The target was an IrrE N-terminal-like domain-containing protein from Planctomycetota, and the sequence used may represent a single domain of it. Its binding site combined an exposed strand edge with neighboring helices and loops that carried several arginines.

The target had this sequence: MLLEIPPEQIQTTIEQCARELLAEAGIEQPPVDAIELARRLGLTVAQDGPSEVRARFVRLSPHSAGTILLADEVRSERRQWAVAHEIGEFATRRVFAELGVPLVDIQLSAREQMANQLAGALLLPGNWFQANGDQVDWDLLDLKSRFDTASHELIARRMLQMSPAVIISLFDQGKLIWRRSNLMHRPRPLTDAEHKAWQVTHQQCQASRLDQNELPEGLSDIRCWPVHEANWSREIMRTELEEWQ

The starting design was a helical minibinder of 71 residues: SMLDELRDFLGDDAFDRFMAFLDSFEGALEEVIEEAEKSDDLEDFLSFVSDFLWDNQGEEAMYDTFGSSNR

All complexes described here were modeled, so both the contacts and the binding outcomes are predictions, not measurements. In the starting design, binder helix 4 lay along the target strand containing Leu176, Ile177 and Trp178, while helix 5 faced target Arg54, Arg78 and Trp81. Each mutant was made from, and compared with, the best design up to that point, called the reference.

The first mutant changed glutamine 57 to tyrosine and glutamate 60 to aspartate, and was predicted to bind much more tightly. In helix 5, Glu60 had formed a salt bridge with target Arg54; the shorter Asp60 paired with target Arg78 instead. Position 57, in helix 4, only grazed the target before and after. Elsewhere, binder Asn56 gained a hydrogen bond to target Gln113 and binder Tyr63 settled against target Arg75, although binder Asp64 lost its bridge to Arg54. The new arrangement may have suited the arginines better, but neither mutation could be credited alone. This mutant became the reference.

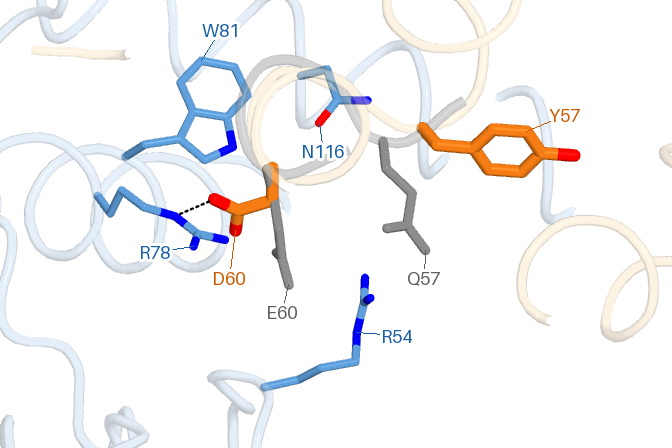
Glutamate 60 to aspartate and glutamine 57 to tyrosine, with old side chains in gray, new ones in orange, and target Arg54, Arg78, Trp81 and Asn116 in blue. Throughout, dashed lines are the polar contacts of just the one model drawn; the discussion ignores those that don't recur across predictions.

Changing glutamate 43 to methionine and serine 68 to tyrosine reduced predicted binding. Met43, in helix 4, spread across target residues Leu176 to Arg179 but lacked the glutamate's hydrogen bond to the Leu176 backbone. In the binder's terminal loop, Tyr68 gave up the serine's hydrogen bonds to target Arg75 and Glu229 for only glancing contacts. New salt bridges elsewhere apparently did not compensate.

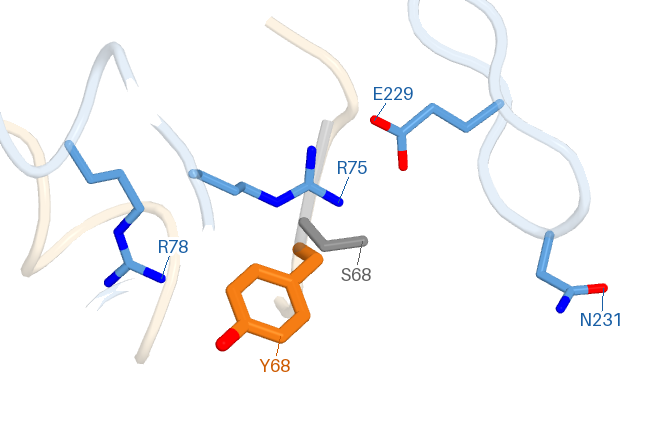
Serine 68 to tyrosine, beside target Arg75, Arg78, Glu229 and Asn231.

For tryptophan 54 to asparagine together with tyrosine 57 to leucine, predicted affinity was much lower. The mutant could not be placed reliably on the target. In the reference, Trp54 of helix 4 had rested against target Glu153, Leu154 and Arg157. A small amide cannot cover the same surface as an indole ring, which offered a plausible explanation, although Leu57 may have contributed.

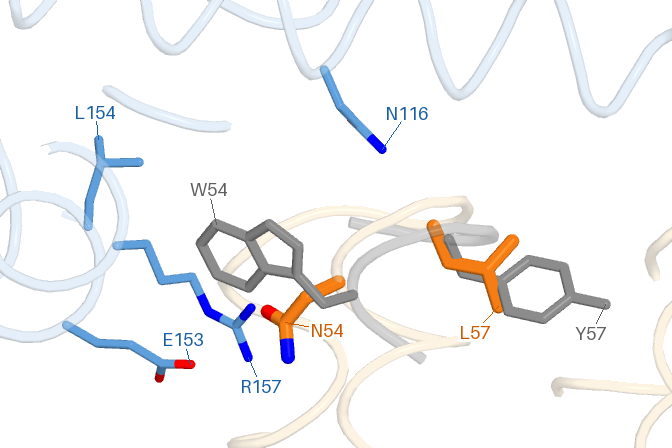
Tryptophan 54 to asparagine and tyrosine 57 to leucine, with target Asn116, Glu153, Leu154 and Arg157.

A single mutation, aspartate 60 to proline, lowered predicted affinity. Proline made contact with target Arg54 and Trp81 but had no charge to pair with Arg78. The backbone hydrogen bond between binder Ser47 and target Ile177 also disappeared. Nonpolar contact at position 60 seemed a poor exchange for the salt bridge.

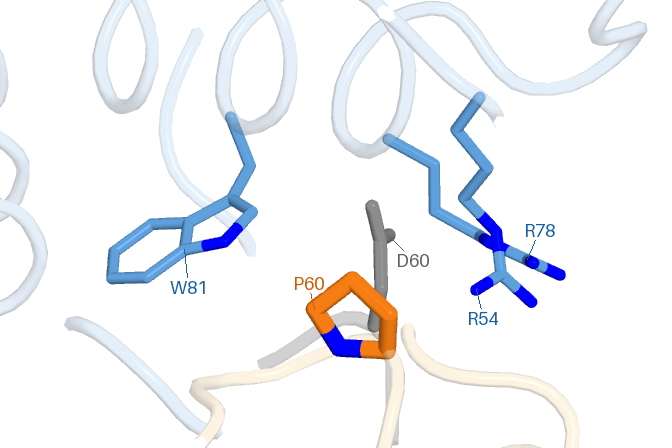
Aspartate 60 to proline, among target Arg54, Arg78 and Trp81.

The mutant combining phenylalanine 9 to serine with glutamate 59 to arginine was predicted to bind much more weakly, and gave no dependable model of the complex. Phe9 had reached from helix 1 to target Asp172, Gln173, Lys175 and Ile177. Glu59, in helix 5, had lain against target Trp81 and hydrogen bonded to Ser151. Either removing the ring or bringing a positive charge to an arginine-rich site could have been responsible.

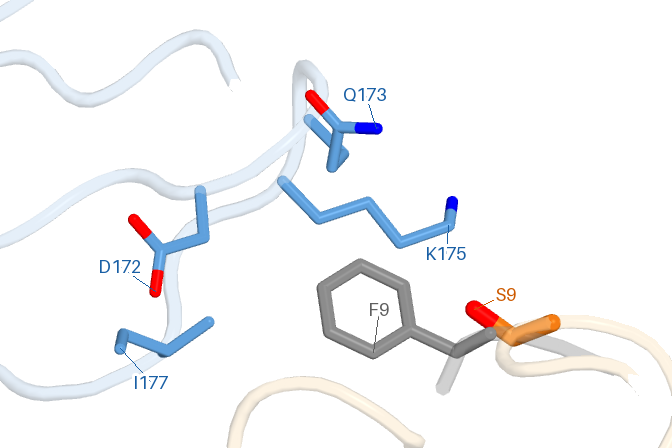
Phenylalanine 9 to serine, with the mutant superimposed on the reference pose near target Asp172, Gln173, Lys175 and Ile177.

With aspartate 60 to tyrosine and glycine 67 to tryptophan, predicted binding was greatly reduced. The binder's position became uncertain, so only the old contacts could be interpreted. Tyrosine removed the charge that had paired with target Arg78, while tryptophan added bulk where the loop glycine had just brushed target Trp232. Their effects could not be separated.

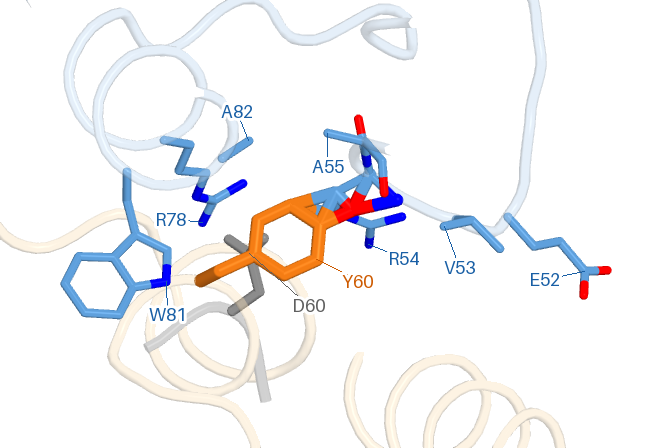
Aspartate 60 to tyrosine, with surrounding target residues including Arg54, Arg78 and Trp81.

Mutating phenylalanine 66 to asparagine made predicted affinity much lower. Phe66, in helix 5, had set its ring against target Ile177 and hydrogen bonded through its backbone to target Trp232. Asn66 kept no consistent contact, the binder shifted, and its Phe9 also lost touch with Ile177. This suggested that the ring helped hold the binder in position around that hydrophobic residue.

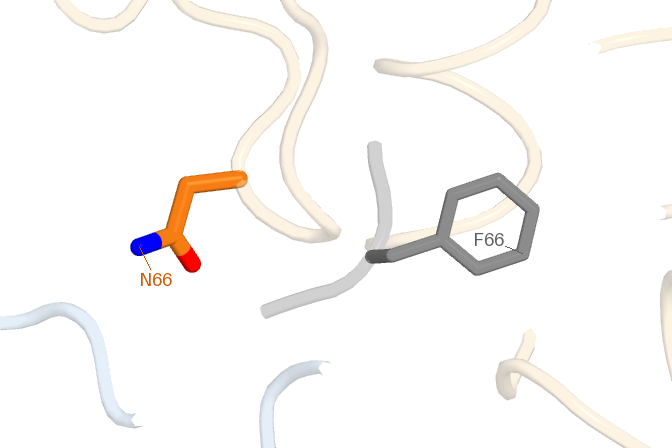
Phenylalanine 66 to asparagine, with the reference binder superimposed on the new pose and no target residue near enough to show.

Leucine 46 to lysine, paired with serine 68 to proline, reduced predicted binding. Leu46 of helix 4 had also touched target Ile177, whereas lysine formed a hydrogen bond to the backbone of target Leu176. Pro68 exchanged the serine's hydrogen bonds for contact with target Trp232. This mutant alone could not show which exchange was costly.

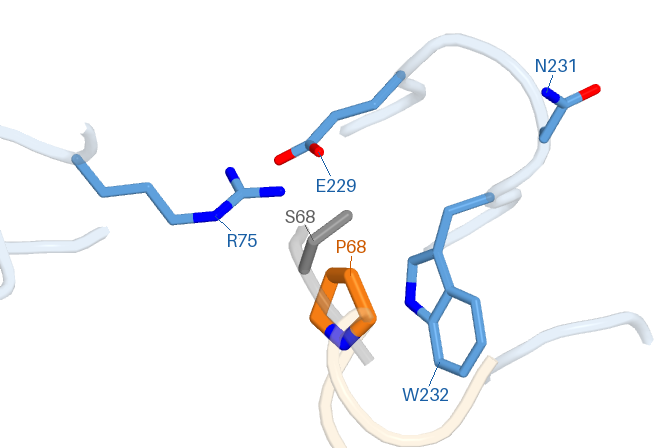
Serine 68 to proline, near target Arg75, Glu229, Asn231 and Trp232.

When phenylalanine 66 to tyrosine was combined with serine 69 to tyrosine, the binder was predicted to bind much more weakly. No well-defined complex emerged. The added hydroxyl at position 66 may have been poorly tolerated beside target Ile177. Alternatively, a large ring may not have fitted where the loop residue Ser69 had nestled against target Glu229 and Trp232 and hydrogen bonded to Arg234.

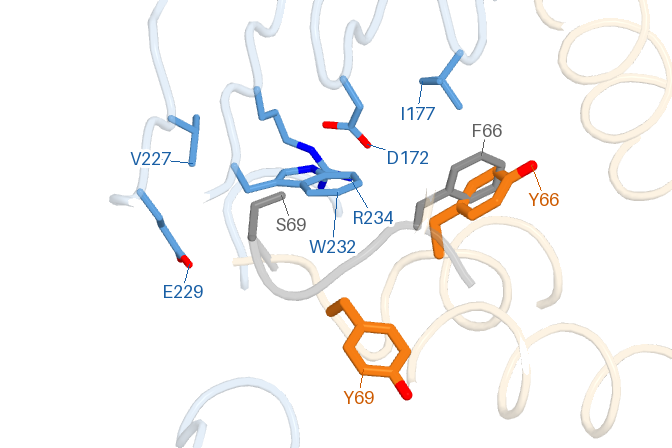
Phenylalanine 66 to tyrosine and serine 69 to tyrosine, with target residues including Ile177, Glu229, Trp232 and Arg234.

Aspartate 60 to serine greatly reduced predicted binding. Serine touched target Arg54 but could not replace the salt bridge to Arg78, and binder Leu46 drew away from target Ile177. Like the proline result, this pointed to a need for negative charge at position 60, although the contacts did not clearly explain why serine cost more.

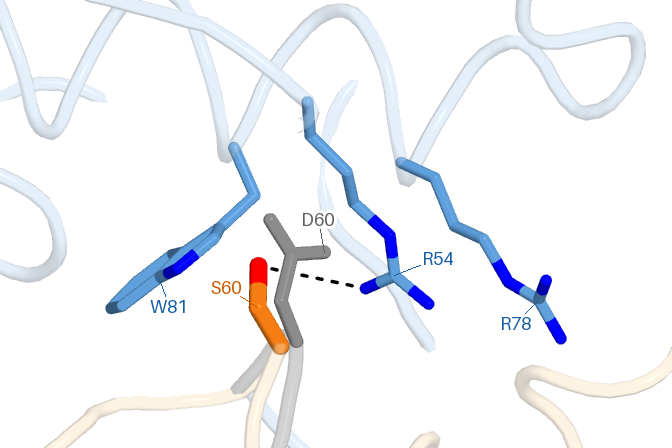
Aspartate 60 to serine, among target Arg54, Arg78 and Trp81.

Serine 68 to proline, made on its own, gave a much higher predicted affinity. The proline ring lay against target Glu229 and Trp232, in place of hydrogen bonds to Arg75 and Glu229. Proline stacks well on aromatic rings and restricts backbone motion, and either property might have outweighed the loss of those bonds and of others between binder Arg71 and target His152. The comparison also implicated Lys46 in the earlier double mutant's decline. The design with Pro68 became the reference.

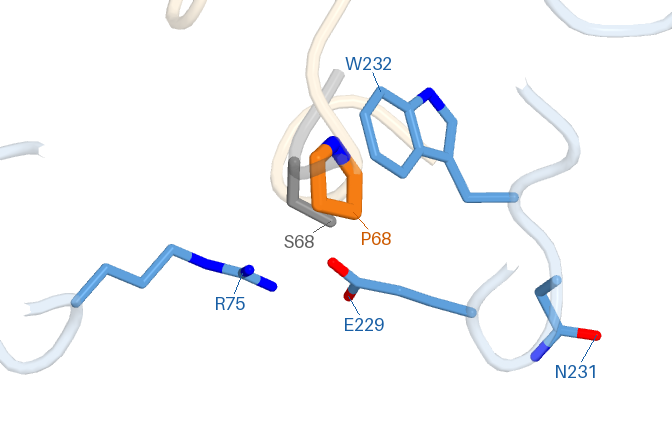
Serine 68 to proline as a single mutation, with target Arg75, Glu229, Asn231 and Trp232.

The mutant carrying aspartate 64 to glutamate and arginine 71 to alanine was predicted to bind more weakly. In this reference, Asp64 of helix 5 bridged to both target Arg54 and Arg78, and glutamate did the same. Ala71, however, lost the terminal arginine's contacts with target Gln173 and Trp232, and the bond from binder Phe66 to Trp232 disappeared. The contacts thus pointed toward position 71, without isolating it.

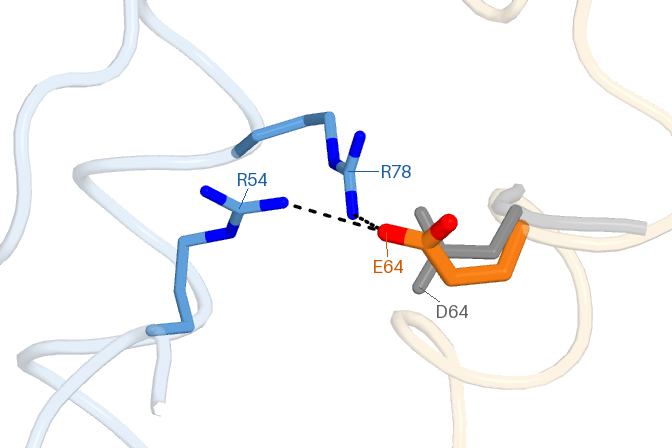
Aspartate 64 to glutamate, facing target Arg54 and Arg78.

After mutation of tyrosine 57 to lysine, predicted affinity was much lower. Tyrosine had only skimmed target Asn116, whereas lysine gained a salt bridge with target Glu112, so the local contacts did not explain the result. The distant hydrogen bond between binder Phe66 and target Trp232 was lost again, perhaps reflecting a subtle change in how the binder sat.

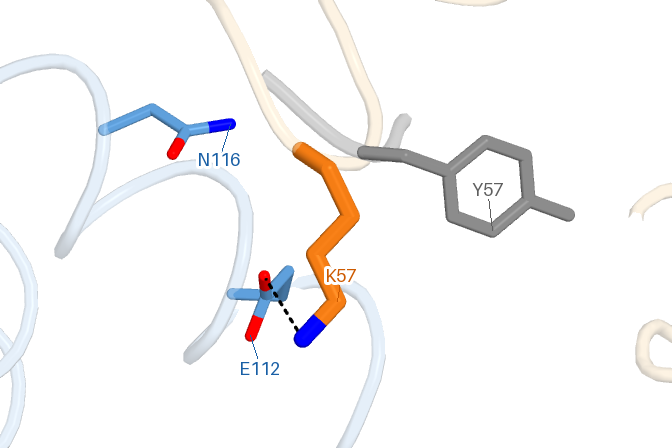
Tyrosine 57 to lysine, near target Glu112 and Asn116.

Glutamate 34 to alanine and serine 47 to asparagine together improved predicted binding. Asn47, in helix 4, kept the backbone hydrogen bond to target Ile177, while adding contact with Trp178 and a hydrogen bond to the Arg179 backbone. An amide is well suited to the free backbone groups of a strand edge. Position 34, in helix 3, made no lasting contact in either form, so Asn47 was the likelier contributor, though it was not tested alone. Both mutations passed into the reference.

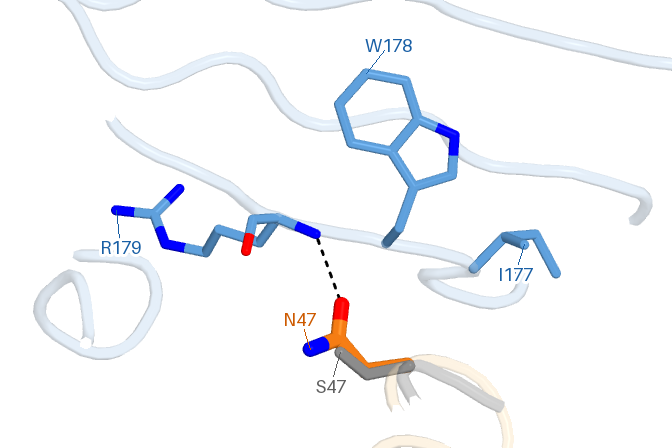
Serine 47 to asparagine, along target Ile177, Trp178 and Arg179.

Isoleucine 33 to leucine left predicted binding essentially unchanged. Neither side chain engaged the target from this position in helix 3, and a new contact between binder Leu42 and target Lys175 brought no evident benefit. The reference was retained.

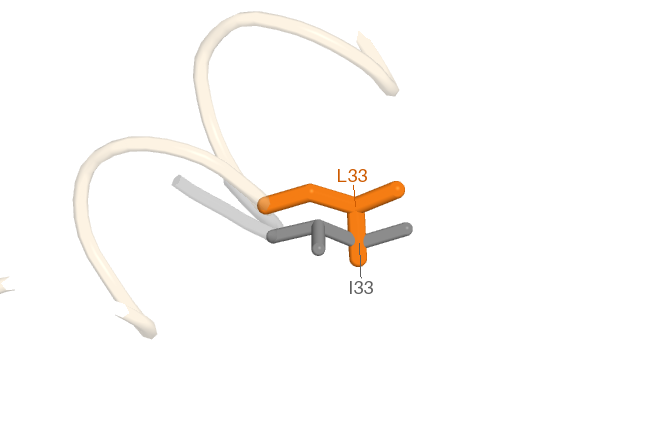
Isoleucine 33 to leucine, with no target residue close enough to appear.

The best design overall therefore carried Ala34, Asn47, Tyr57, Asp60 and Pro68, and was predicted to bind much more tightly than the starting design. Its sequence was: SMLDELRDFLGDDAFDRFMAFLDSFEGALEEVIAEAEKSDDLEDFLNFVSDFLWDNYGEDAMYDTFGPSNR

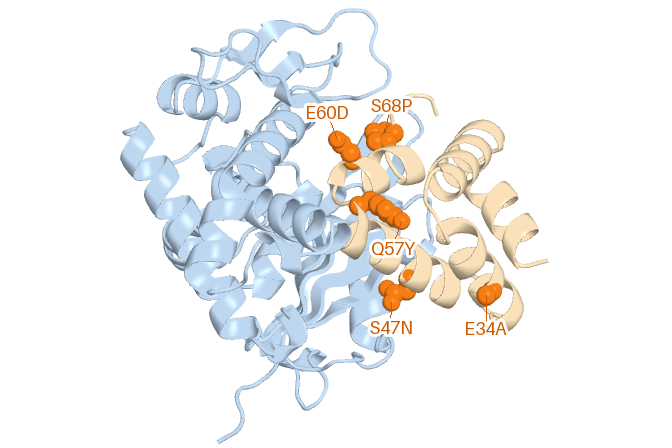
The whole final complex, with the target in pale blue, the binder in pale orange, and side chains that differ from the start as orange spheres.

Taken together, the predictions favored a binder that surrounded target Ile177 with hydrophobic side chains at positions 9, 46 and 66, and hydrogen bonded to the backbone of the same strand through polar residues at 43, 47 and 50. They favored acidic partners for the target's arginines, most clearly binder Asp60 for Arg78, with binder Asp64 nearby and Asp51 and Asp55 facing target Arg180. Proline was preferred at binder position 68, against target Trp232, and tyrosine over lysine at 57. Binder Trp54 and Glu59 also appeared worth keeping, although each was changed only in a double mutant. The predictions argued against polar replacements at 46 and 66, against removing the charge at 60 and, less certainly, against large aromatic residues at 67 to 69.